Side-chain choices in a minibinder for a Rho-binding antiterminator

How can a small protein grip a surface where charged groups, already well served by water, lie beside exposed nonpolar side chains? This site on the Rho-binding antiterminator of Photobacterium damselae posed that problem for a 69-residue minibinder facing it with two helices. All structures and binding outcomes were computed, not measured.

Target sequence: MKEYQPIACQRYDYIEIACMHHYQLTVELLDGTVIQGQAIDTKIENKQEFLLLDVSSKKEDSIIQVRLDHIHQLTVTTPNPQFTHVTIVEKNE

Starting binder: MKIKKYSKKEVKILKKEVIARLMELARIKKALRPIALEGEYSEIAERIIEIISEEKKAYQEELEELEAQ

Each variant was made from, and compared with, the best design so far, called the parent. Residues belong to the binder unless labelled as the target's.

The first mutation, Glu46Trp, replaced a helix 2 glutamate that lay against target Ile44 and hydrogen-bonded to the backbone of target Asn46. The variant was predicted to bind more weakly. Tryptophan kept the packing but lost the hydrogen bond, and Ser42 left target Lys47, so the extra bulk apparently offered too little in return.

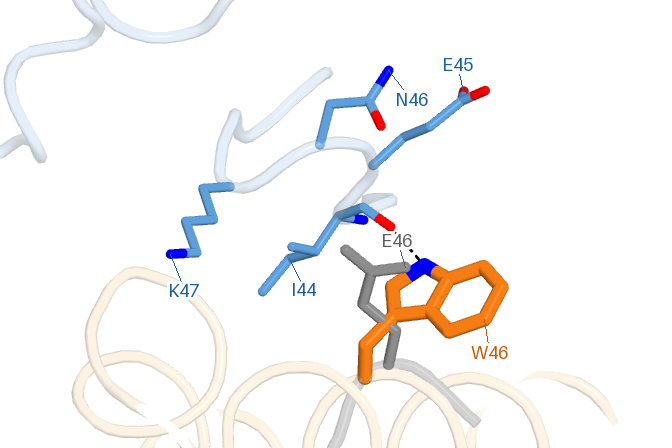
Glu46Trp beside target Ile44, Asn46 and Lys47, with the old side chain gray, the new one orange and target residues blue. Throughout, dashed lines are the polar contacts of just the one model drawn; some don't hold up in repeat predictions, and the text doesn't count them.

Leu22Met and Lys29Phe both altered helix 1. Leu22 touched target Met20, while Lys29 formed salt bridges with target Glu16 and Asp41 and hydrogen bonds with target Thr42. The pair was far inferior by the score. No reliable binding arrangement emerged, plausibly because phenylalanine cannot satisfy those polar partners, although Leu22Met may have contributed.

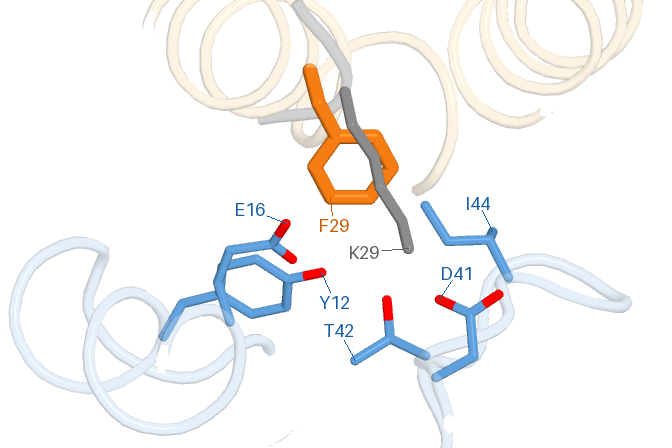
Lys29Phe near target Glu16, Asp41 and Thr42.

Lys29Arg changed the same bridging lysine, alongside Glu67Lys at a helix 2 position with no lasting contact. Together they were predicted to improve binding, and the variant became the parent. Arg29 retained both salt bridges and a hydrogen bond to target Thr42, while Lys67 stayed free. Glu46 gained a bond to the backbone of target Lys47, though Ile49, Ser53 and Lys56 lost contacts. Arginine's broad charged group may suit the paired acids, but a more positive binder could also have helped.

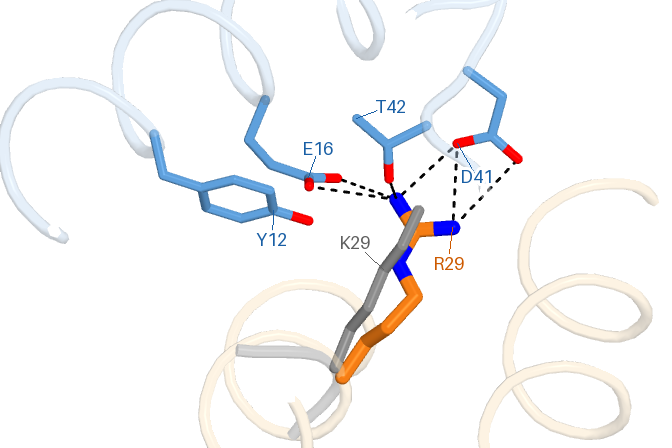
Lys29Arg with target Glu16, Asp41 and Thr42.

Next came Leu37Asp and Leu63Glu. On helix 1, Leu37 nestled among target Tyr4, Pro6, Ile44, Lys47, Gln48 and Glu49; on helix 2, Leu63 only grazed target Met20. The modelled interaction became much weaker, and the binder could not be placed with confidence. The cost of burying a carboxylate at position 37 seemed the likelier cause, though it was not isolated.

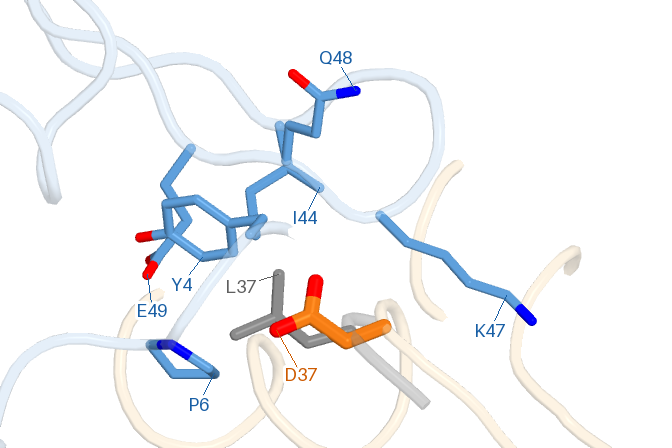
Leu37Asp, overlaid on the parent's pose, among target Tyr4, Pro6, Ile44 and Glu49.

Lys30Glu and Arg33Met replaced two positive residues on helix 1. Lys30 touched target Cys9 and Tyr12 and paired with target Asp13. Arg33 reached the target's Ile7 backbone, Tyr12 ring and Glu49 carboxylate. The combination was predicted to impair binding. The binder shifted, Met33 settled against target Ile44 and Glu49, and Arg29 lost its salt bridges. Glu30 also approached target Glu49, suggesting charge repulsion.

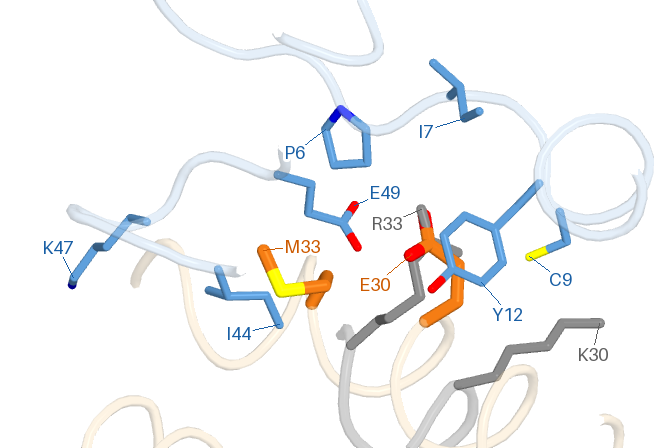
Arg33Met and Lys30Glu near target Ile7, Tyr12 and Glu49.

Arg33Phe exchanged that same arginine for an aromatic ring, while Met23Leu changed a helix 1 contact with target Met20. This variant was inferior by the score. Leu23 preserved its contact, and Phe33 packed widely, including on target Tyr4, Pro6 and Ile44. However, the binder moved, and Arg29 and Lys30 each lost a salt bridge. The new contacts probably could not repay the lost polar ones.

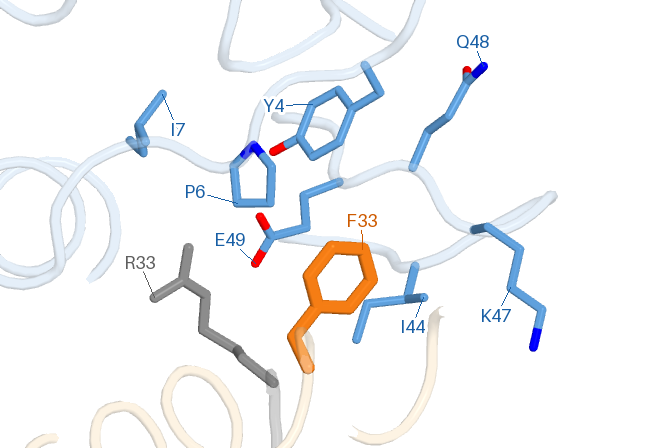
Arg33Phe among target Tyr4, Pro6, Ile44 and Glu49.

Leu37Tyr enlarged the leucine enclosed by the target's pocket and came with Lys9Glu, on helix 1 outside the interface. Predicted binding was much weaker. Tyr37 touched target Tyr4 and Pro6 and bonded to the former's backbone, but lost the rest of the pocket, while Ala36 left target Ile44. The ring may have fitted poorly, though the charge reversal could also have mattered.

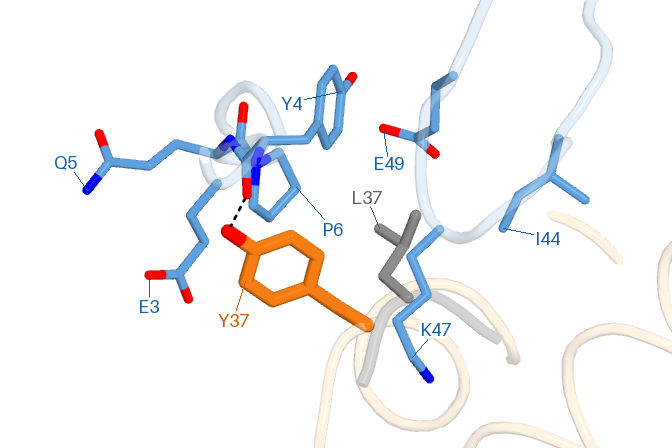
Leu37Tyr beside target Tyr4, Pro6 and Ile44.

Arg33Met was then combined with Glu64Gln, changing the partner of target Ile7 and Glu49 and a helix 2 residue that brushed target His22. The result was far inferior by the score. Met33 rested on the target around Ile44 and Glu49, and Gln64 on target His22, but Lys30 lost its salt bridge and both Ala36 and Leu37 left target Ile44. Every variant lacking Arg33 had fared worse, suggesting that its polar bonds helped position the helix.

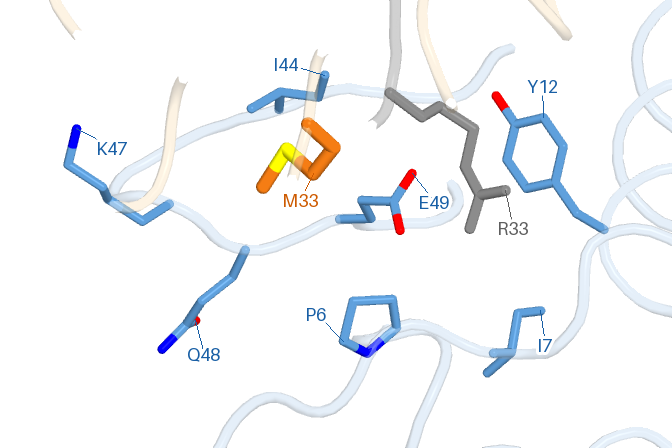
Arg33Met with target Ile7, Ile44 and Glu49.

Ala58Pro, at a helix 2 position without steady contact, accompanied Glu64Asp, which shortened the acid skimming target His22. This variant was predicted to bind more tightly and became the parent. Asp64 hydrogen-bonded to target His22 and Lys67 to target His21, although Ala26 and Lys56 drew away from target Glu16. Proline can bend a helix, so either mutation might have brought this end into line with the histidines.

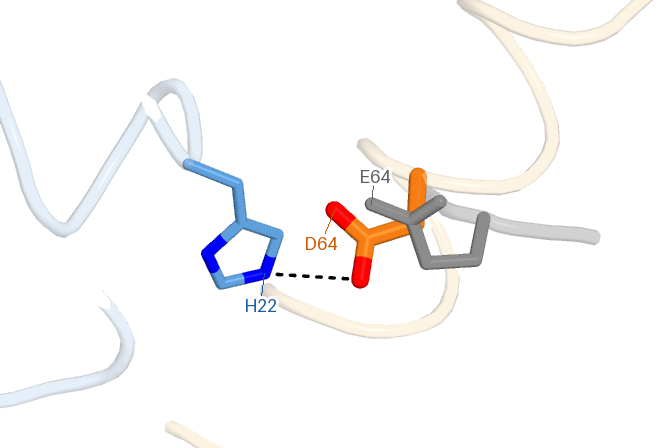
Glu64Asp beside target His22.

Ala26Ile, made alone, enlarged a helix 1 residue that scarcely reached target Glu16. The modelled interaction got stronger, and the mutation was carried forward. Ile26 packed against that glutamate, Ile19 met target Met20, and Lys56 regained its salt bridge to target Asp41. Isoleucine probably filled spare room; even a charged residue offers nonpolar carbons to pack against.

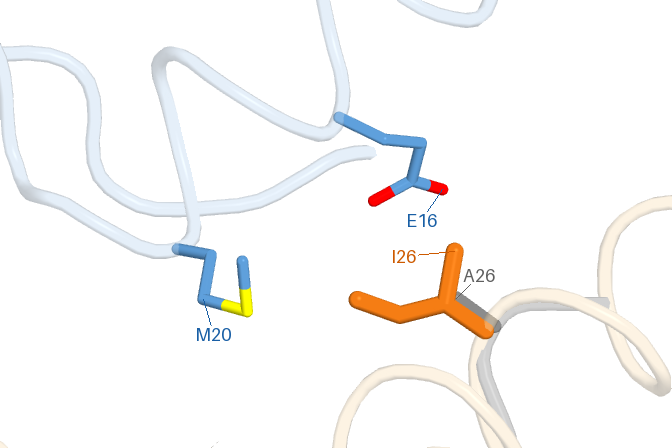
Ala26Ile near target Glu16 and Met20.

Lys30Gln neutralized the lysine that touched target Cys9 and Tyr12 and paired with target Asp13. It was predicted to impair binding. Glutamine kept the tyrosine contact and hydrogen-bonded to the aspartate, but no longer reached the cysteine. A neutral bond seemed an incomplete substitute for lysine's charge and reach.

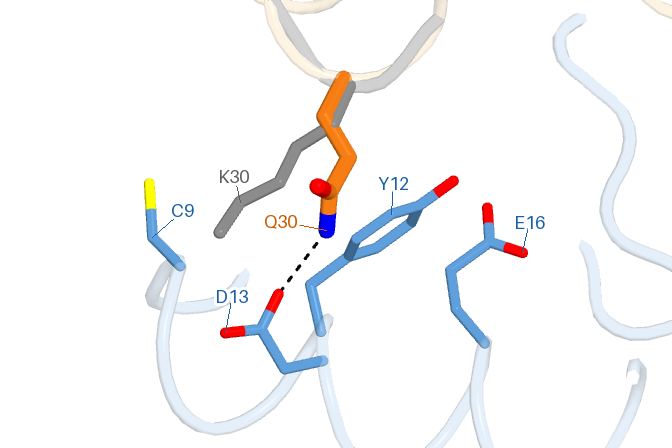
Lys30Gln with target Cys9, Tyr12 and Asp13.

Arg29Asp reversed the charge facing target Glu16, Asp41 and Thr42. The variant was predicted to bind far more weakly. Asp29 made none of arginine's bonds and sat close to target Glu16, while Arg33, Ala36 and Ser42 also lost contacts. This single mutation suggested that trading attraction for repulsion here unsettled the wider interface.

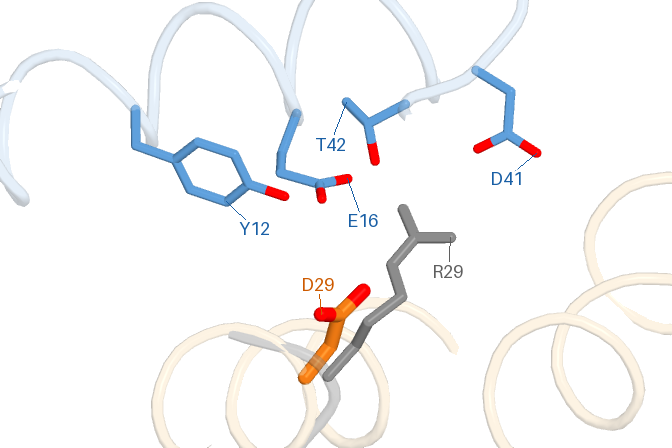
Arg29Asp near target Glu16, Asp41 and Thr42.

Arg29Tyr replaced the same arginine, together with Gln60Leu on helix 2, where glutamine bonded to the target's Met20 backbone and touched its His22. The modelled interaction weakened greatly. Tyr29 turned to target Tyr12 and Glu49, and Leu60 found no steady partner. Both losses could have counted, but the result fitted a need for positive charge at position 29.

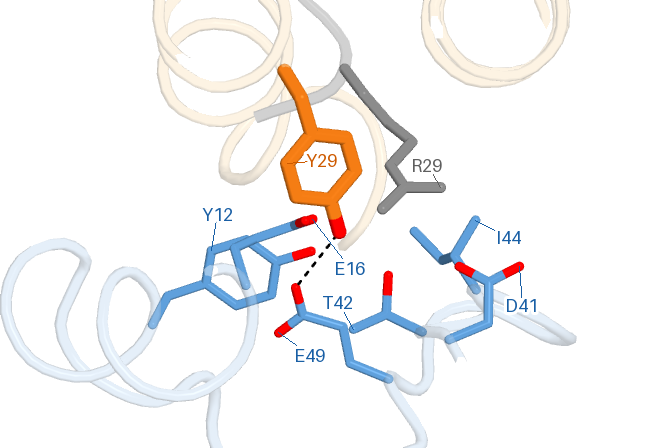
Arg29Tyr among target Tyr12, Glu16, Asp41 and Glu49.

Lys30Glu and Lys56Met changed the lysines paired with target Asp13 and Asp41, respectively. By the score, this variant was inferior. Glu30 still touched target Tyr12 but lay near the like charge of target Asp13, and Met56 made no lasting contact. Lost salt bridges and added repulsion offered a likely explanation.

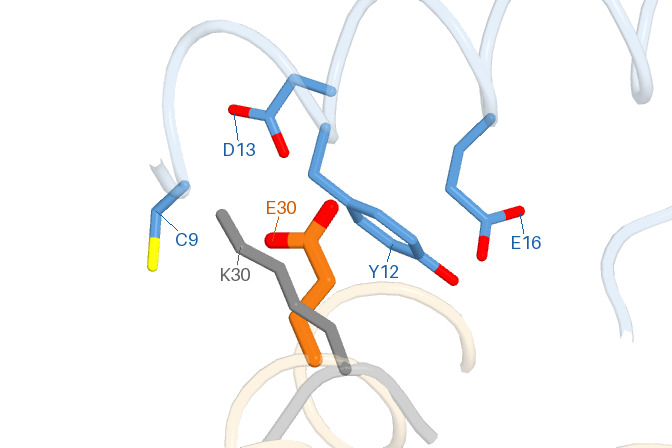
Lys30Glu beside target Cys9, Tyr12 and Asp13.

Glu38Ser altered a residue in the loop between the helices that had no regular target partner. Predicted binding was essentially unchanged. Serine only grazed target Lys47, so this position probably contributed little.

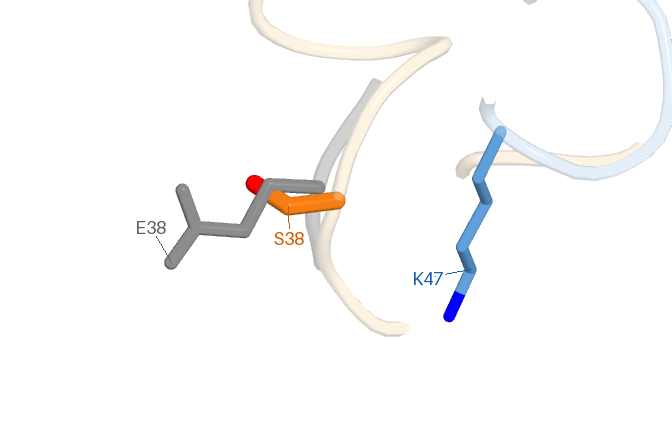
Glu38Ser near target Lys47.

Lys56Arg changed the helix 2 partner of target Asp41, while Glu24Ile changed a helix 1 residue without steady contact. The variant was predicted to bind more weakly. Arg56 kept the salt bridge and Ile24 remained free, leaving the result unexplained by the contacts.

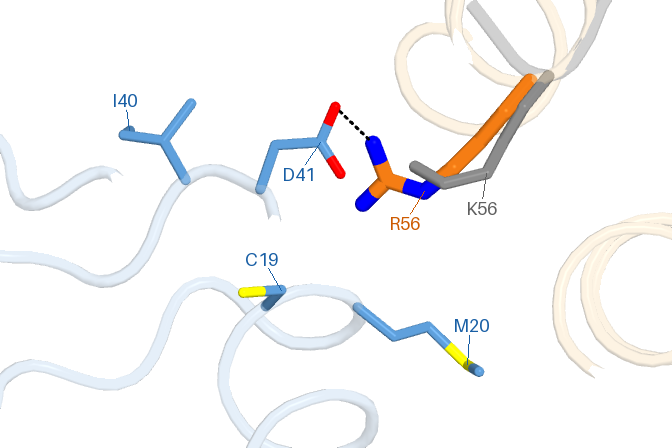
Lys56Arg with target Cys19, Met20 and Asp41.

Leu22Tyr and Ala36Lys enlarged helix 1 residues resting on target Met20 and Ile44, respectively. They were predicted to impair binding severely. Both new side chains kept those partners, but Leu37 lost target Ile44 and Gln48, and Ser42 lost target Lys47. Lysine may have crowded the neighbouring pocket, although tyrosine's share could not be separated.

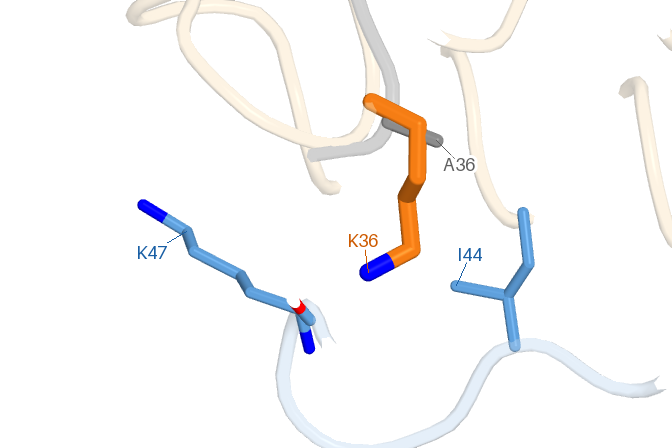
Ala36Lys beside target Ile44 and Lys47.

The best design overall was therefore the parent carrying Ala26Ile, Lys29Arg, Ala58Pro, Glu64Asp and Glu67Lys. It was far superior to the start by the score, with a confidently modelled interface.

Final binder: MKIKKYSKKEVKILKKEVIARLMELIRIRKALRPIALEGEYSEIAERIIEIISEEKKPYQEELDELKAQ

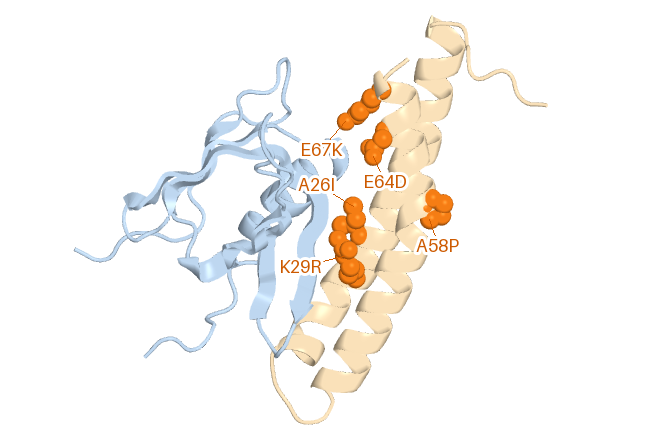
The final complex, with the target pale blue, the binder pale orange and side chains that differ from the start as orange spheres.

The predictions favored positive side chains along helix 1: Arg29 facing target Glu16 and Asp41, Lys30 facing target Asp13, and Arg33 reaching target Glu49 and the target's Ile7 backbone. Around these they favored fitted nonpolar packing, with Leu37 in the pocket bounded by target Tyr4, Pro6 and Ile44, a small Ala36 beside it, and Ile26 against target Glu16. Ile19, Leu22 and Met23 covered target Met20.

On helix 2, the favored design offered polar partners: Glu46 for the target's loop backbone, Lys56 for target Asp41, and Gln60, Asp64 and Lys67 around target His21 and His22. The predictions argued against neutral or acidic replacements at positions 29 and 30 and tryptophan at 46. On the less direct evidence of paired mutations, they also disfavored nonpolar residues at 33, an acid or a large ring at 37, and a long charged side chain at 36.